Engineer: What surface does the binder cover on llmg_0128, a nucleoid-associated protein from Lactococcus lactis subsp. cremoris?

The target sequence, possibly one domain of the protein: MMNMQSMMKQAQKLQKQMQVSQEEIANTTFVGKSAQDLVTVEFSGDRTLKSLNINPDVIDPEDPETLQDMVTDAVNDALSQIEKVTEQKLGKFTKGLPF

The starting minibinder: SPVKILYVLLSKLIELLRMLERYAEENPDLDPEDRALAEQIRRILLSLIPVVMKAIAHAEAARRARPRRRYSPRTRRSLARIARRIRRRGRRRR

Co-folded model of the target and the binder:
């Protein structure tokens, strides 16, 4: 516990592992989808939107709310996946700590 | 819980900082090298806490915005119309 050199080594290892994990996530593409795949999005793990595809059958000037729901659903699906992977990768570090 | 393990990680980082602070309080005559090393460890740990806190904040926001499979009745009716239109179009084009 009071070994400062061992603590420093562990802290540096954790810092590097977290940095690597964040870079891996940022370089991963996450696909979010609405019902019936009418809207799909691609996000990078740094939460940059890379692409948005909208099936023309959901485009209706008389019913904009359905398109809004489909886009919202697809985006939140992708963001949810990013957070799930982030939790999984960062959560492993709780097991790696000696306490 | 989807964010529980991140809170555990945060708790462990904070505990490590407190252990380091207690060590410094209990050893006021640390030589300069050990004092510098303790400060370096403290800086590293402090740099990790915002990373974990940001991940927690994003995970909680994503949980609240979770995709809805149970759309409003209006939206479900619209989806049903769209699905029928697509199926009819597929049959006619074959």
């Amino acid at each position: 516990m009071m070994n400062m050199q061992s603590m420093m080594k562990q802290a540096q290892k954790l810092q590097k592992q977290m940095q690597v994990s964040q870079e891996e996530i940022a370089n991963t593409t996450f696909v979010g989808k609405s019902a019936q795949d009418l809207v799909t999005v691609e996000f990078s793990g740094d939460r940059t939107l890379k692409s948005l595809n909208i099936n023309p059958d959901v485009i209706d000037p008389e019913d904009p709310e359905t398109l809004q729901d489909m886009v919202t659903d697809a985006v939140n699906d992708a963001l949810s996946q990013i957070e799930k992977v982030t939790e999984q990768k960062l959560g492993k570090f709780t097991k790696g700590l000696p306490f | 819980s989807p964010v529980k393990i991140l809170y555990v990680l945060l708790s462990k980082l904070i505990e490590l900082l407190r252990m380091l602070e207690r060590y410094a309080e209990e050893n006021p005559d640390l030589d300069p090298e050990d004092r510098a090393l303790a400060e370096q460890i403290r800086r590293i740990l402090l740099s990790l806490i915002p990373v974990v806190m940001k991940a927690i904040a994003h995970a909680e926001a994503a949980r609240r915005a979770r995709p809805r499979r149970r759309y409003s009745p209006r939206t479900r009716r619209s989806l049903a119309r769209i699905a029928r239109r697509i199926r009819r179009r597929g049959r006619r084009r074959r």

Analyst: Binder helices 1 and 2 cover the target's methionine-rich first helix, its last helix and the tail ending at F99. Helix 3 reaches an acidic patch around target D57 and D69. All structures and binding outcomes here come from computation, with nothing measured. Each change is made in the best binder so far, the template, and compared with it.

Engineer: The first round is K12S in helix 1. The lysine lies against target T94 and L97 and hydrogen-bonds to the F99 backbone. What happens?

Analyst: Predicted affinity falls sharply, and no reliable binding arrangement emerges. Serine is probably too short to reach the tail.

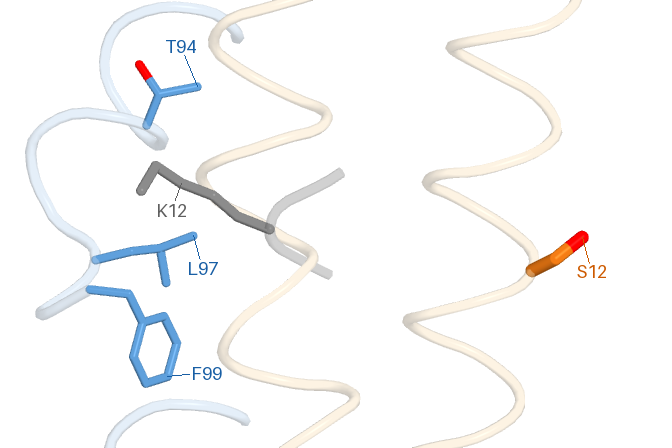
K12S overlaid on the template's pose near target T94, L97 and F99, with the old side chain gray, the new one orange and target residues blue. The close-ups each come from a single predicted structure, whose polar contacts are dashed; the text counts only contacts that most of the models share.

Engineer: What about D34W in helix 2, where the aspartate only grazes target M4?

Analyst: It is predicted to be severely damaging, leaving the binder's placement uncertain. So faint a contact doesn't explain that, though tryptophan's bulk might disturb the binder itself.

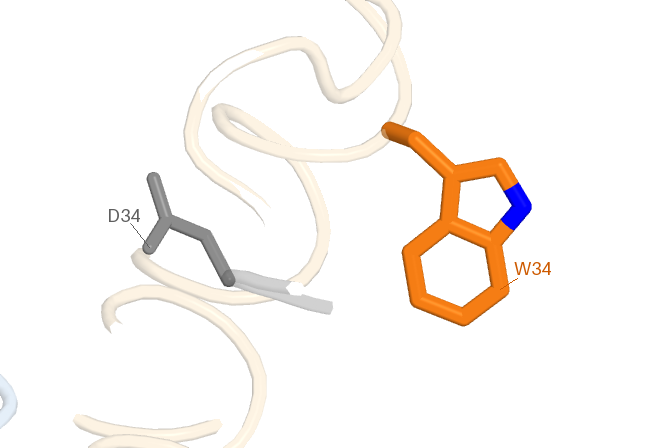
D34W overlaid on the template's pose, with no target residue near enough to draw.

Engineer: Binder L16, in helix 1, rests on target M7 and F99. How does L16I fare?

Analyst: Predicted affinity drops steeply, with no dependable model of the complex. Isoleucine is similarly hydrophobic but branches nearer the backbone, so shape probably matters here.

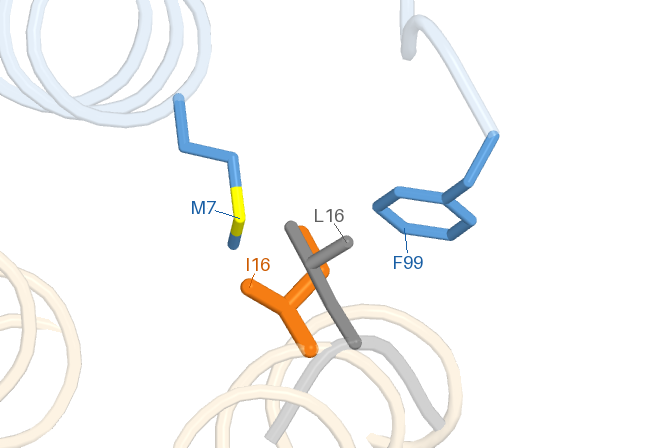
L16I beside target M7 and F99.

Engineer: And L16P, replacing that same leucine against M7 and F99?

Analyst: Predicted affinity falls, though less steeply. Proline keeps F99 but loses M7, and binder I5, L6 and M19 each lose a contact. Both replacements suggest that leucine's shape fits best, and proline may also distort the helix.

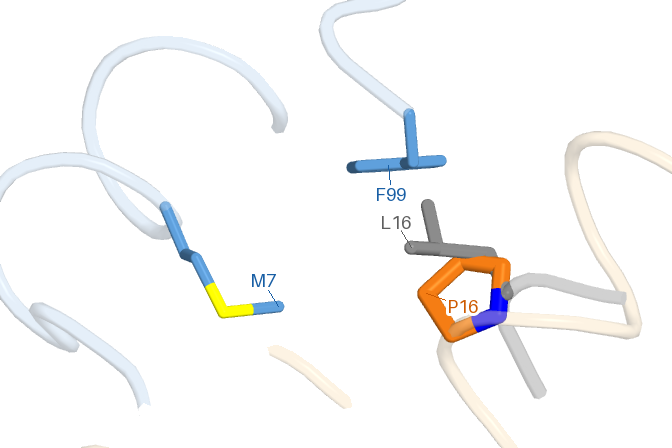
L16P beside target M7 and F99.

Engineer: In helix 2, A59 touches target E83 and hydrogen-bonds to it through the backbone. What does A59L do?

Analyst: It is predicted to be damaging. Leucine still touches E83, but the hydrogen bond disappears. A larger, oily side chain may fit poorly at this charged surface.

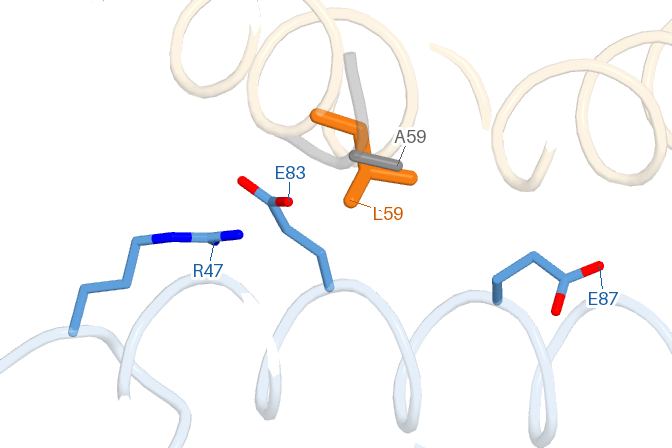
A59L with target R47, E83 and E87.

Engineer: Next is I5E in helix 1, where isoleucine sits against target G91 and T94.

Analyst: Predicted affinity rises, and this becomes the template. Glutamate keeps G91 and hydrogen-bonds to T94, whose hydroxyl plausibly suits a polar partner. Contacts also shift nearby: binder L9 trades target L90 for L97, K12 bonds to the T94 backbone, and M19 trades F99 for M2.

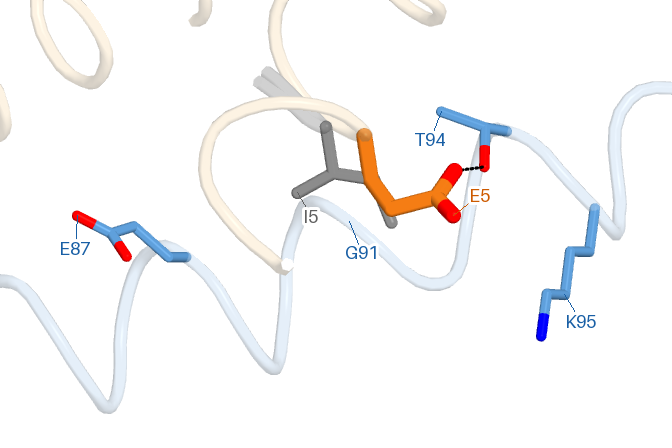
I5E with target E87, G91, T94 and K95.

Engineer: S78, in helix 3, hydrogen-bonds to target D63 and touches T66. How is S78D?

Analyst: It is predicted to be tolerated, with no gain, so serine stays. Aspartate bonds to T66 but puts negative charge near D63, while binder R74 loses its salt bridge to E65 and L79 its bond to Q36. The new bond may offset those costs.

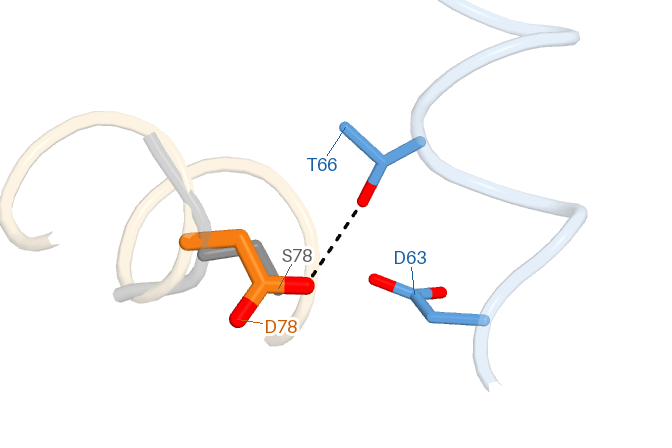
S78D beside target D63 and T66.

Engineer: Then V52Y, at a helix 2 valine that just brushes target M18?

Analyst: Predicted affinity falls. Tyrosine reaches target L90 and hydrogen-bonds to its backbone, so the new contacts don't explain the decline. Fitting the ring may carry a cost of its own.

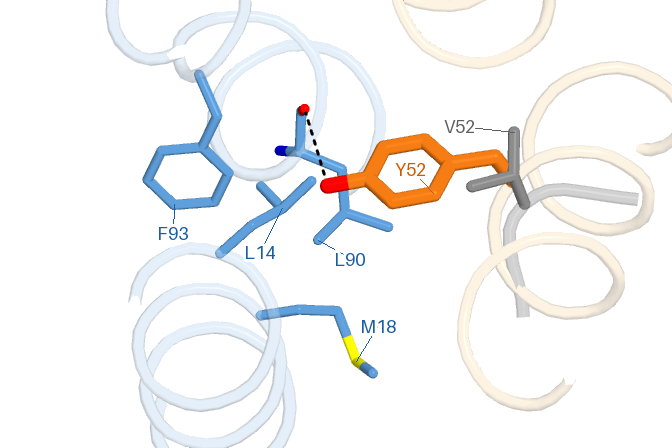
V52Y with target L14, M18, L90 and F93.

Engineer: E5L replaces the glutamate that touches target G91 and bonds to T94. What follows?

Analyst: A large fall in predicted affinity. Leucine keeps G91 but cannot make that bond. Binder K12 also loses its bond to T94, and L9 loses L97. Both hydrophobic residues seen here trail glutamate, suggesting a polar preference.

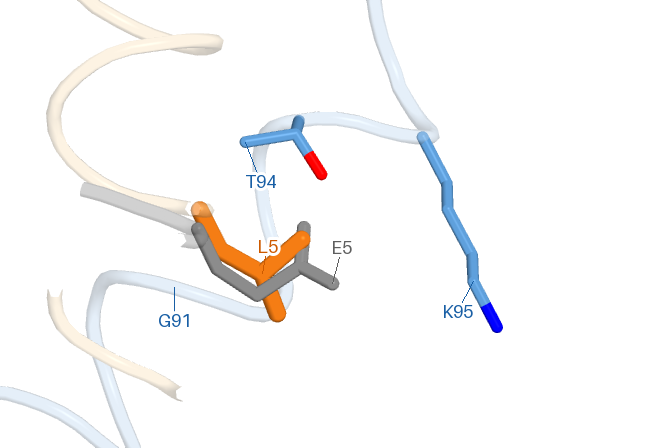
E5L with target G91, T94 and K95.

Engineer: Further along helix 1, L9 nestles against target F93, T94 and L97. What about L9K?

Analyst: That is predicted to be strongly damaging. Lysine touches T94 and K95, giving up F93 and L97, and binder P2, E5 and L6 lose contacts as the interface shifts. A charge probably suits this hydrophobic patch badly.

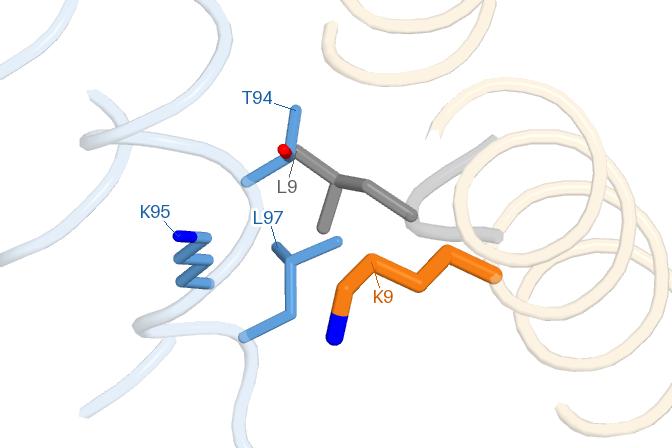
L9K with target T94, K95 and L97, the old binder overlaid on the new pose.

Engineer: In this template, K12 bonds to the target's T94 backbone and touches L97. How does K12A compare?

Analyst: Predicted affinity falls a long way. Alanine retains L97 but loses the bond. As with serine, the likely problem is removing a long side chain that can donate a hydrogen bond to the target's backbone.

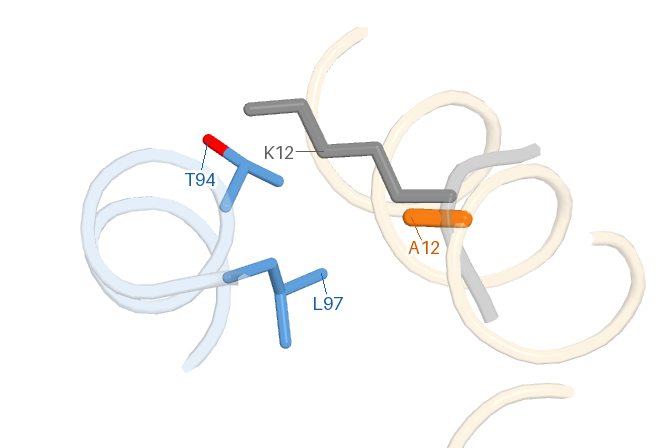
K12A beside target T94 and L97.

Engineer: L6E changes a helix 1 leucine lying on target E87 and L90. What is the result?

Analyst: Predicted affinity holds about level, and the template keeps leucine. Glutamate retains both contacts despite the like charges of target E83 and E87 nearby. Its carbon stem may stand in for leucine, while neighboring residues swap contacts.

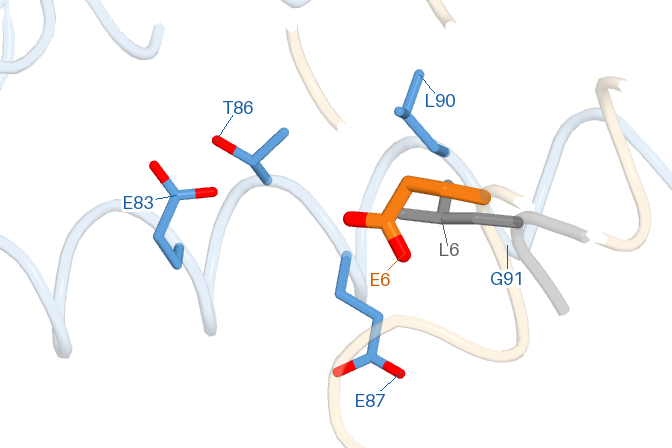
L6E with target E83, T86, E87, L90 and G91.

Engineer: And R85E in helix 3, where the arginine now only skims target D57?

Analyst: The charge reversal is predicted to be tolerated, but isn't carried forward. Glutamate makes no lasting target contact, suggesting the arginine contributes little in this template.

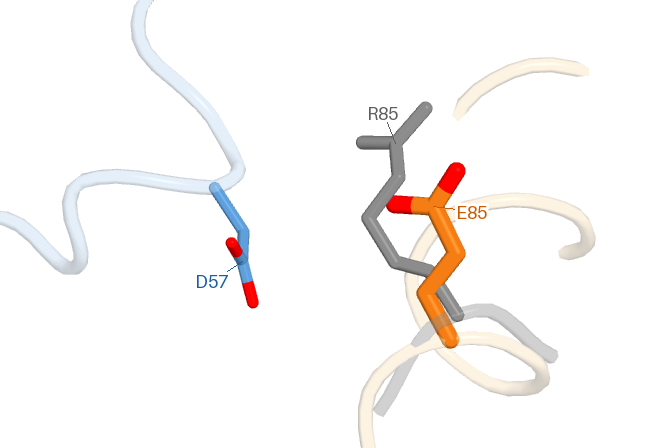
R85E near target D57.

Engineer: Near the start of helix 1, V3 leans on target E87. What does V3A bring?

Analyst: It is predicted to be advantageous and joins I5E in the template. Alanine hardly reaches E87, while binder M19 regains target F99. The contacts give no clear explanation, though alanine favors helices more than valine and may help this one settle.

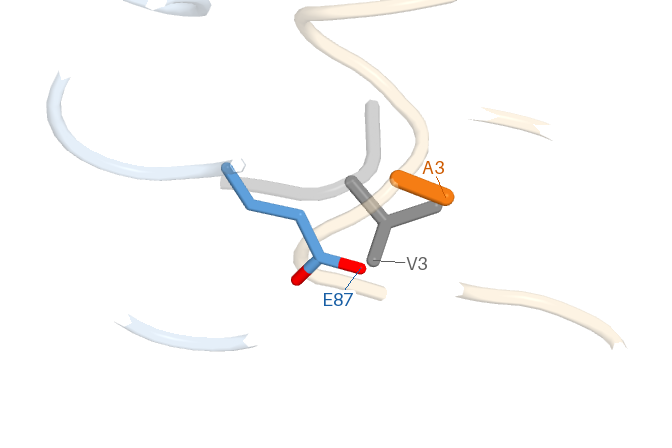
V3A beside target E87.

Engineer: How about A62T in helix 2, where alanine touches target E83?

Analyst: Predicted affinity is essentially unchanged, so alanine remains. Threonine adds a contact with target S80, and binder A59 bonds to E83 while H58 loses touch with it. These small shifts may cancel.

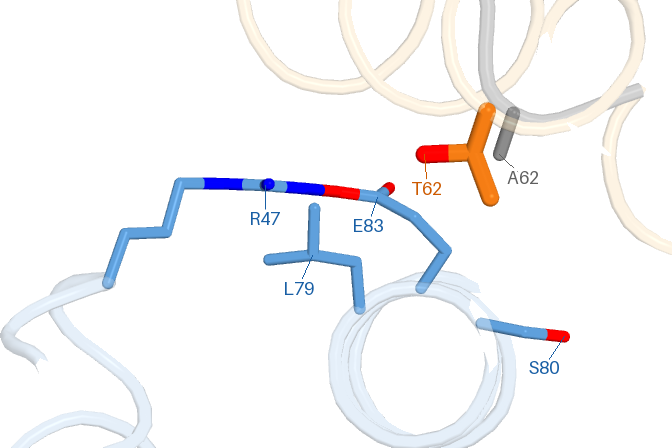
A62T with target R47, L79, S80 and E83.

Engineer: E15, in helix 1, lies against target F99. What happens with E15A?

Analyst: It is predicted to be tolerated, and the template stands. Alanine still touches F99, so glutamate's charge and length seem dispensable.

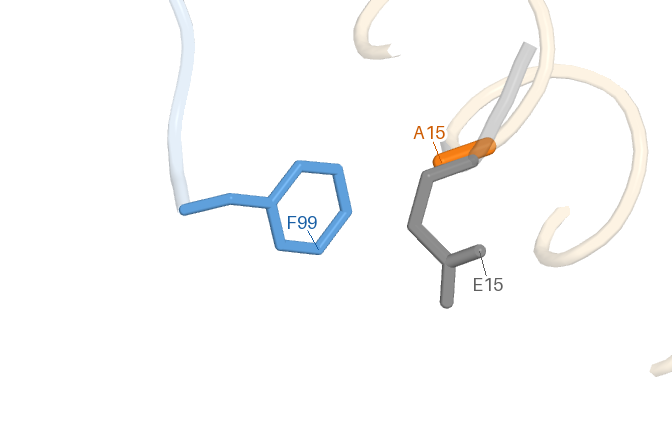
E15A beside target F99.

Engineer: What about R69Q, at a binder loop arginine with no persistent target contact?

Analyst: Predicted affinity stays about the same, and arginine is kept. Glutamine makes no stable contact either, so this position probably lies outside the working interface.

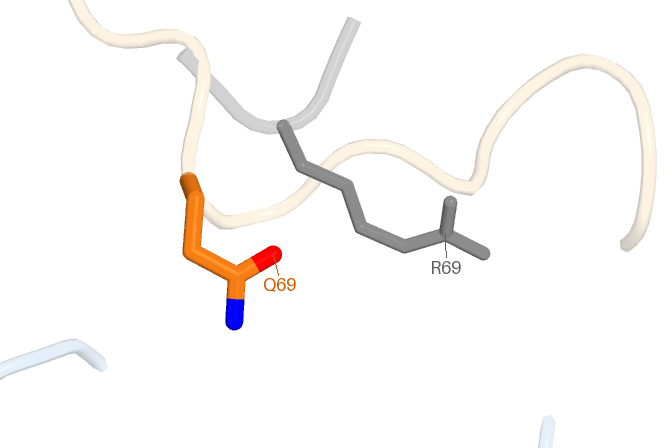
R69Q, with no target residue near enough to draw.

Engineer: Which design comes out best overall?

Analyst: V3A/I5E, with far higher predicted affinity than the start and a confidently modelled interface.

Its sequence: SPAKELYVLLSKLIELLRMLERYAEENPDLDPEDRALAEQIRRILLSLIPVVMKAIAHAEAARRARPRRRYSPRTRRSLARIARRIRRRGRRRR

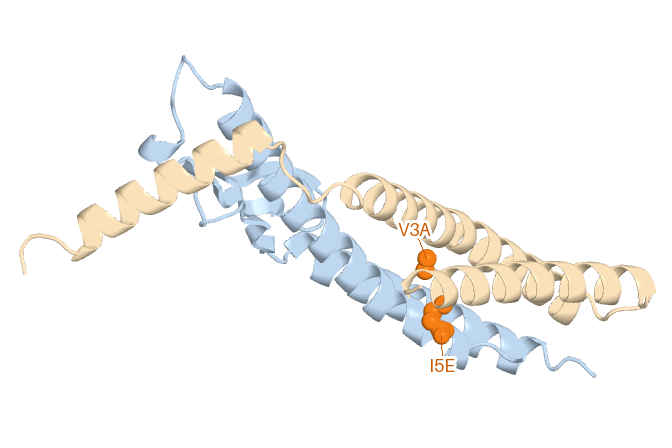
The final complex, with the target pale blue, the binder pale orange and the changed side chains as orange spheres.

Engineer: So what does this target want from a binder?

Analyst: The predictions chiefly favor a well-fitted helix 1: leucine at binder position 9 against target F93 and T94, lysine at 12 reaching the backbone of T94 and F99, and leucine at 16 against M7 and F99. They prefer alanine to valine at 3, and glutamate to isoleucine or leucine at 5, although the E5 bond to T94 doesn't persist in the final model.

Binder L37, I41, I44 and L48 give the target's first helix a hydrophobic partner, while Y71, R74, T75 and R89 offer hydrogen bonds and positive charge to its acidic patch. No round changes these, so their importance is inferred from contacts alone. Binder positions 6, 15, 62, 69, 78 and 85 each accept the one alternative tried.

The predictions argue against shortening K12, putting lysine at 9, using isoleucine or proline at 16, and adding bulky side chains at 34, 52 or 59.